User: What chemical problem does this site pose for a binder?

Advisor: The target is a DUF1573 domain-containing protein from Lewinella sp. 4G2. The site, built from loops and strands, mixes acidic side chains with small nonpolar ones, so a binder must cover greasy surface while accommodating charges close by. All structures and binding changes here are computed, not measured.

User: The target sequence is: MLFALLLTVISWSQQADLPVQWVGNKDVVLGTIPRGEDHTITYQFRNLTDGPLLIENVRTSCGCTSSDWEERPVAPDSFGSINVTYDSTKRGYFRKNVKVFFVGHRGGHRLSLSGFVE

The starting helical minibinder is: GSSYYYESALRLFRELLRYMRRAGMSDREARDLLRRARRASYEDLMEMIYYLYYYYRRYRRRGGAAAARRRRRQ

Co-folded model of the target and the binder:
């Protein structure tokens, strides 16, 4: 009885409506990269909503990380992209968080970029 | 086929208008735009969304900061 109710609640929580499905890895590992080269990663998502979707904002953890994306709405079931560029001027290990927000949807979607600058 | 998405597109347009009003767009301007959106074809509404989004990104960077400074001075 109680076990069955828990499974039902968990099932509904796992089916919470997400506006997108991220394509590939959300946590990109670059490995060892040379100092002084810009590195651009593309994160791709599929619009799971029933209408046009727009990115409200992309927050990065430092000025060494920038983002760009298309301004056209992403149609239902279509793919959108976010380009994230890392400025590799500081040596050593890095891990940078990127948080994506969609217009009209609560909460952010965390992505990451990590590696080692030599 | 585009009528399936009209209401979702209109909701998106309303959300963008809310942010534009917070960034300094007058209530009258926002109401005028919403009236136009309600009468627009789906294609025209999508163009209006694209245009408003372009200015939303600019308003958010400039207008939000300026509006906050003006409120503090008052």

Does Tyr54Arg, in the binder's third helix, send binding up, down or nowhere?

Advisor: Up, by prediction. The tyrosine only grazes target Glu71, whereas arginine lies against it and forms a salt bridge. Opposite charges plausibly explain the gain, and Arg54 enters the working design.

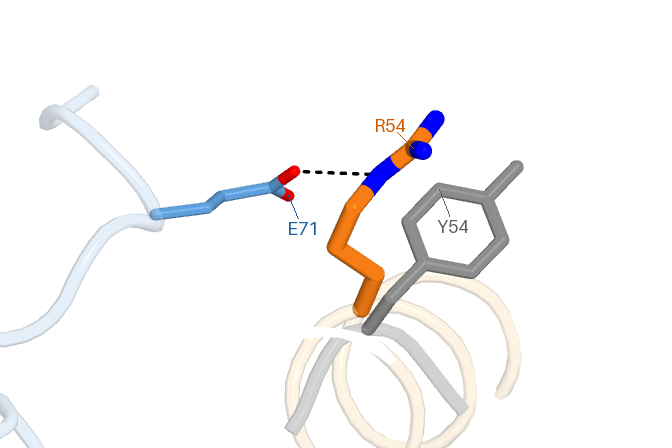
Tyr54Arg beside target Glu71, with the old side chain gray, the new one orange and target residues blue. Throughout, dashed lines are the polar contacts of just the one model drawn; the text follows the consensus of the predictions, so the two can differ.

User: Any binding benefit from Glu15Ile, in the first helix?

Advisor: Yes, a predicted benefit. Glutamate rests on target Gly104, while isoleucine meets target Val103, probably a better match of nonpolar surfaces. Binder Tyr50 also gains target Pro73, though binder Leu16 loses its packing on Val103 and binder Arg60 its packing on target Asn57. Ile15 is kept.

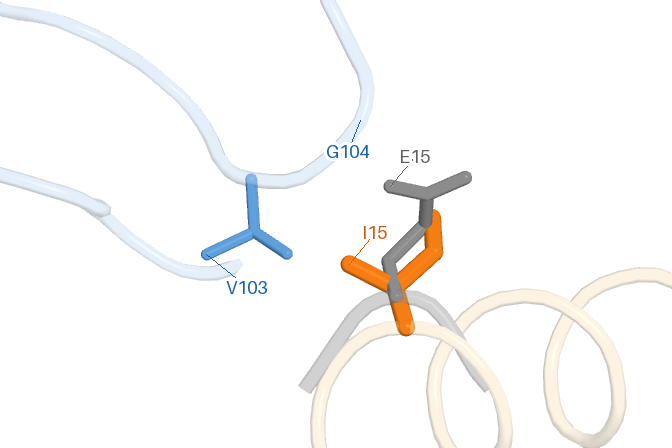
Glu15Ile with target Val103 and Gly104.

User: Is Arg57Tyr, in the third helix, likely to make the binder stickier?

Advisor: No, it is predicted to be less sticky. Arginine lies against target Trp69 and Glu71 and pairs with the latter's charge. Tyrosine holds no lasting contact, which suggests this spot needs a long, positive side chain. Arg57 stays.

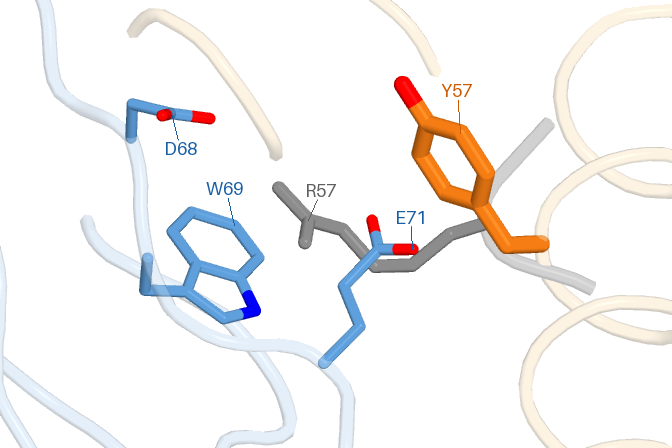
Arg57Tyr with target Asp68, Trp69 and Glu71.

User: Would Ser8Lys, in the first helix, help or hurt?

Advisor: Neither, in the model. Serine hydrogen-bonds to target Asp50. Lysine gives up that bond and lies along Asp50 and Gly51 without a salt bridge, while binder Tyr50 loses target Pro73. The gains and losses may cancel, and the substitution is not kept.

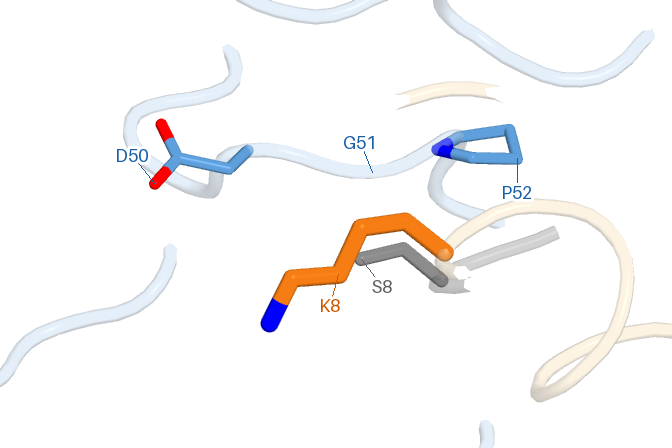
Ser8Lys with target Asp50, Gly51 and Pro52.

User: Rate Leu12Glu, Leu16Asn and Tyr19Trp together, all in the first helix, as positive, negative or null for affinity.

Advisor: Strongly negative, by prediction. In the working design, Leu12 covers target Pro52, Leu54 and Val103, Leu16 touches that same leucine, and Tyr19 touches Val103 and hydrogen-bonds to target Glu56. The variant has no reliable docked structure. Polar groups on a greasy patch are a plausible cause, but no single substitution can be blamed. All three are discarded.

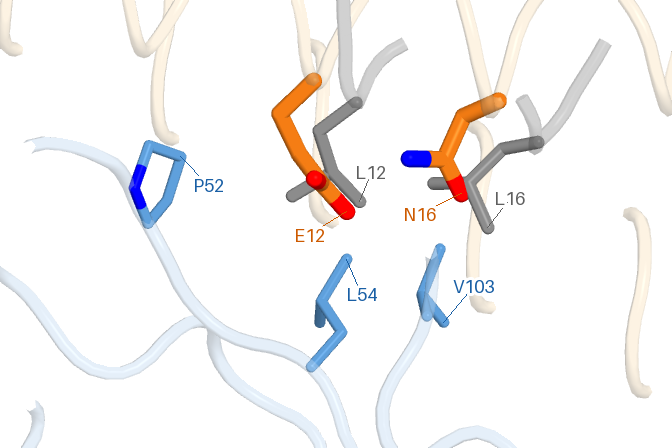
Leu12Glu and Leu16Asn with target Pro52, Leu54 and Val103.

User: Up, down or flat for Tyr5Gln, near the start of the first helix?

Advisor: Flat, as computed. The ring rests on target Asp50 and Pro76, which glutamine merely brushes, so this packing seems to contribute little. Tyr5 remains.

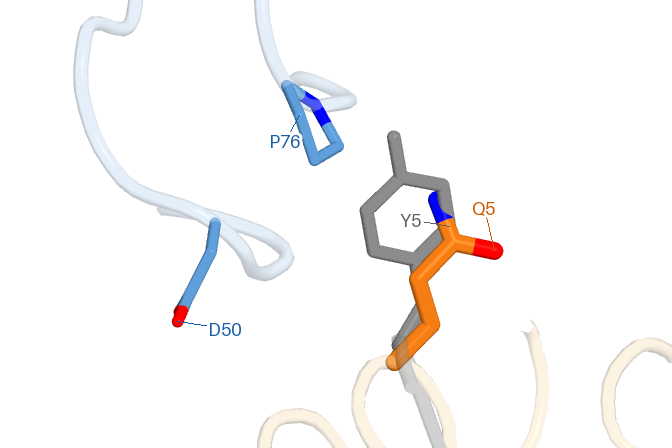
Tyr5Gln with target Asp50 and Pro76.

User: Is there any benefit from Tyr50Leu, in the third helix?

Advisor: No predicted benefit, and no harm. Leucine keeps the contacts with target Glu71 and Arg72 and loses Pro73. The ring appears dispensable, but the working design keeps it.

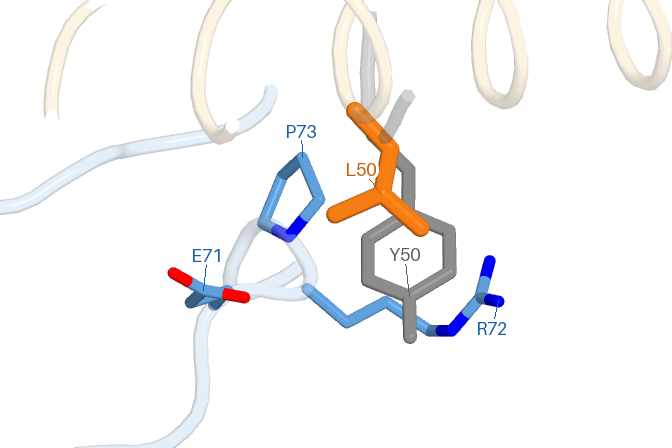
Tyr50Leu with target Glu71, Arg72 and Pro73.

User: Are Ser8Leu in the first helix plus Met46Leu and Tyr51Arg in the third likely to make it stickier?

Advisor: Yes, it is expected to be stickier. Leu8 trades the hydrogen bond to target Asp50 for packing on Asp50 and Gly51. Leu46 keeps target Pro52 but loses Pro73, position 51 has no stable contact either way, and binder Tyr5 loses target Pro76. Lysine at position 8 makes similar contacts without a gain, so contacts alone do not explain this result. All three are carried forward, with no individual credit.

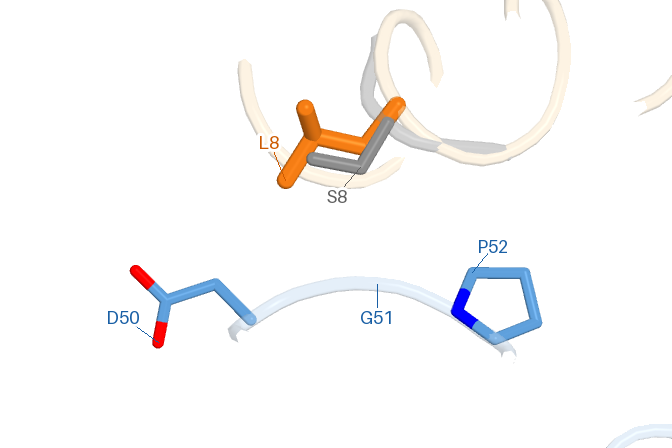
Ser8Leu with target Asp50, Gly51 and Pro52.

User: Would Leu12Trp, in the first helix, help or hurt?

Advisor: It is predicted to hurt badly. Leucine sits against target Pro52, Leu54 and Val103, and with tryptophan the model finds no dependable way to dock. Both are hydrophobic, so the large ring probably does not fit. Leu12 stays.

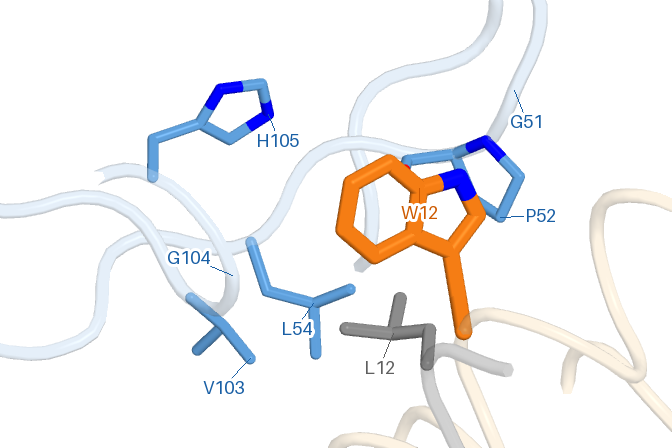
Leu12Trp with target Gly51, Pro52, Leu54, Val103, Gly104 and His105.

User: How would you rate Ala30Ile, in the second helix, for affinity?

Advisor: Null, by prediction. Neither residue engages the target, so the added bulk has nothing there to cover. It is not adopted.

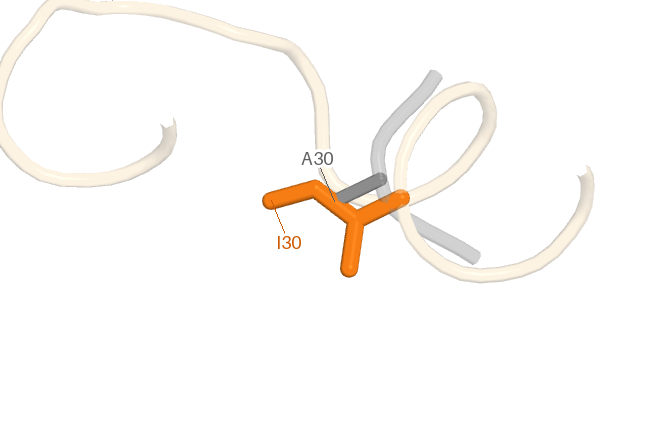
Ala30Ile, with no target residue close enough to draw.

User: Up, down or flat for Arg14Glu, Asp32Glu and Ala68Leu, one in each helix?

Advisor: Flat, in the model. None of these positions holds a contact with the target before or after, even with the charge reversed at 14. The working design is unchanged.

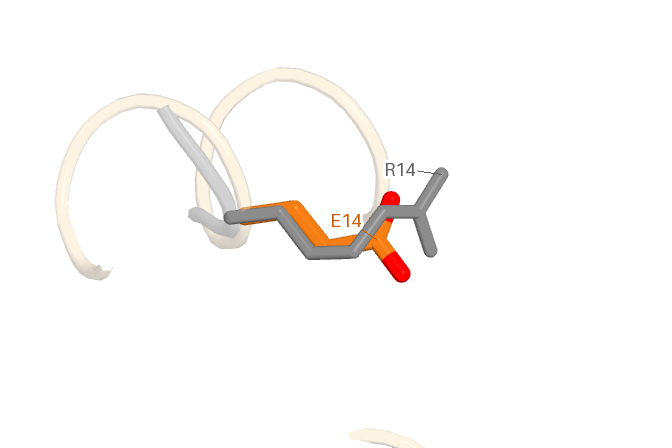
Arg14Glu, with no target residue within drawing range.

User: Any benefit from Asp44Glu, in the third helix?

Advisor: None is predicted, nor any cost. The side chain lengthens with the same charge and still finds no partner on the target. Asp44 remains.

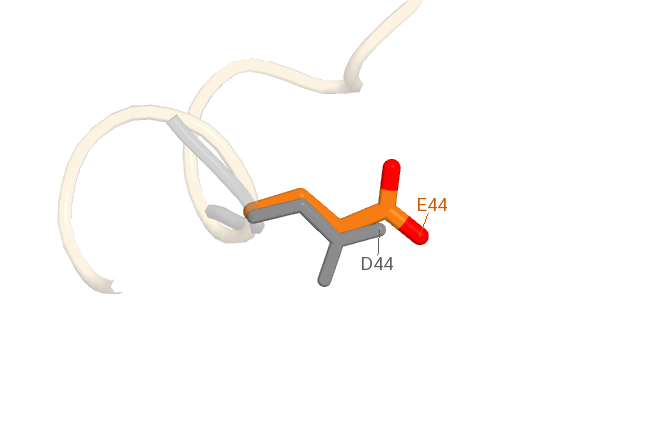
Asp44Glu, with no target residue near enough to show.

User: Would Ala66Tyr, Ala67Val and Arg71Leu, late in the third helix, make it stickier?

Advisor: No, predicted binding is about unchanged. The new side chains are more hydrophobic, but like the old ones they do not settle on the target. None is kept.

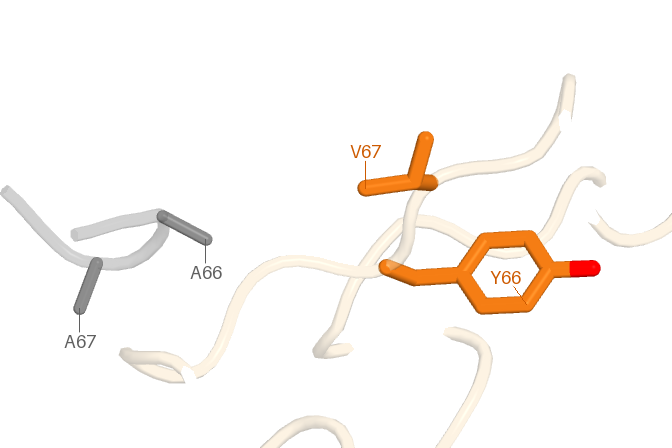
Ala66Tyr and Ala67Val, with the old binder laid onto the new pose and no target residue in range.

User: Does Arg73Gln, near the binder's end, help or hurt?

Advisor: Neither, as computed. The charge it removes has no steady partner on the target, and glutamine finds none either. Arg73 stays.

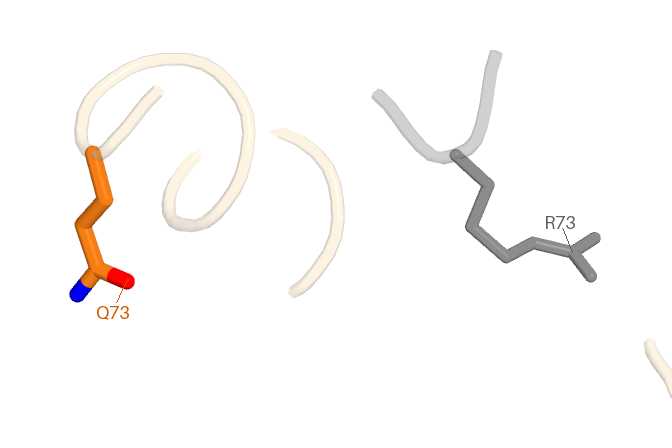
Arg73Gln, with the old binder overlaid on the new pose and no target residue nearby.

User: Positive, negative or null for Leu16Phe, in the first helix?

Advisor: Strongly negative for predicted affinity. Leucine only skims target Leu54 and Val103. Phenylalanine packs against both, while binder Ile49 loses target Pro73. The contacts do not readily explain so large a drop, though the ring may disturb how the helices sit. Leu16 is retained.

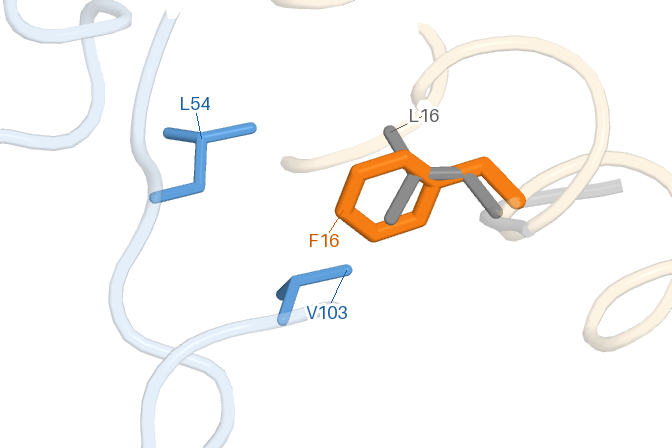
Leu16Phe with target Leu54 and Val103.

User: Which way does binding go with Tyr55Glu, in the third helix?

Advisor: It is predicted to stay flat. Although it follows binder Arg54, this position makes no lasting target contact with either side chain, which may be why an acid is tolerated. It is not adopted.

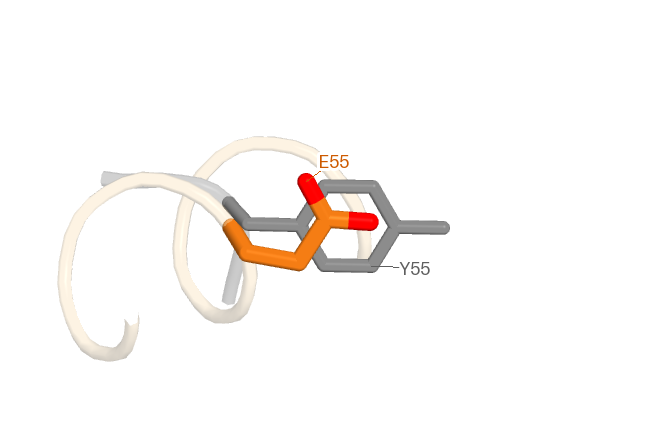
Tyr55Glu, with no target residue close enough to draw.

User: Any benefit from Arg14Glu in the first helix with Glu43Ser and Ala68Leu in the third?

Advisor: No benefit and no harm, by prediction. Old and new side chains alike stay out of steady contact with the target, and the working design stands.

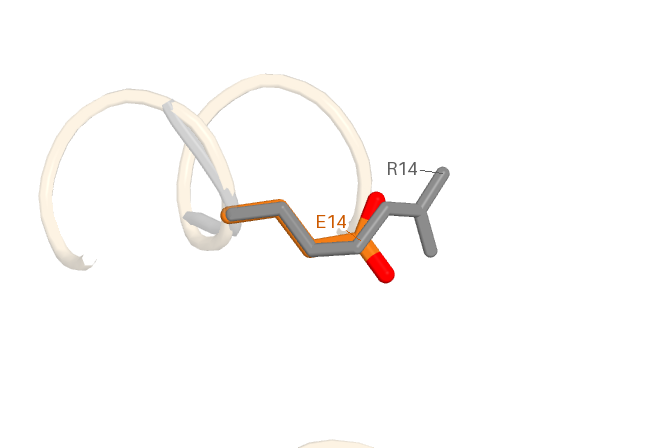
Arg14Glu, with no target residue near enough to show.

User: Are Leu16Lys in the first helix plus Glu47Trp and Tyr50Trp in the third likely to make it stickier?

Advisor: No, it is predicted to be far less sticky. In the working design, Leu16 borders target Leu54 and Val103, Glu47 forms a salt bridge with target Arg72, and Tyr50 rests on target Glu71 and Arg72. The variant yields no trustworthy complex. A charge beside greasy surface, the removed ion pair or the bulky rings could each be responsible. None is kept.

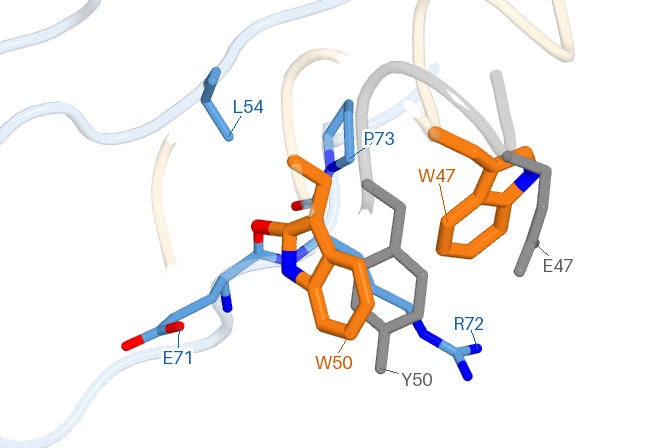
Tyr50Trp and Glu47Trp with target Leu54, Glu71, Arg72 and Pro73.

User: Which design is best overall?

Advisor: The one carrying Tyr54Arg, Glu15Ile, Ser8Leu, Met46Leu and Tyr51Arg. It is predicted to bind far better than the start, with a confidently modelled interface.

Its sequence is: GSSYYYELALRLFRILLRYMRRAGMSDREARDLLRRARRASYEDLLEMIYRLYRYYRRYRRRGGAAAARRRRRQ

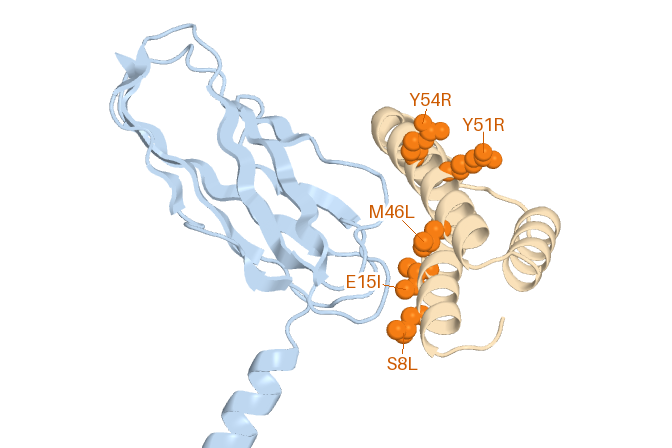
The whole final complex, with the target pale blue, the binder pale orange and side chains that differ from the start as orange spheres.

User: So what does this target want from a binder?

Advisor: The predictions favor medium-sized aliphatic side chains over target Pro52, Leu54 and Val103. Binder Leu12 touches all three, with Ile15 on Val103, Ala9 and Leu46 on Pro52, and Leu8 on neighboring Asp50 and Gly51.

Near target Glu71, they favor arginine at binder positions 54 and 57. In the final model Arg54 packs against Glu71, without the salt bridge seen earlier, while Arg57 forms salt bridges with target Asp68 and Glu71.

Other binder residues complete the interface, though no step tests them alone. Tyr53 packs on target Leu54 and hydrogen-bonds to Trp69 and the Ile55 backbone. Tyr4, Tyr19 and Arg60 hydrogen-bond to target Asp50, Glu56 and Asn57 respectively, and Glu47 pairs with target Arg72. Binder position 50 accepts tyrosine or leucine.

The predictions argue against large rings at binder positions 12 and 16 and against tyrosine at 57. Polar or charged residues at 12 and 16 are also suspect, although they appear only in combinations. Substitutions confined to positions away from the interface bring no predicted gain.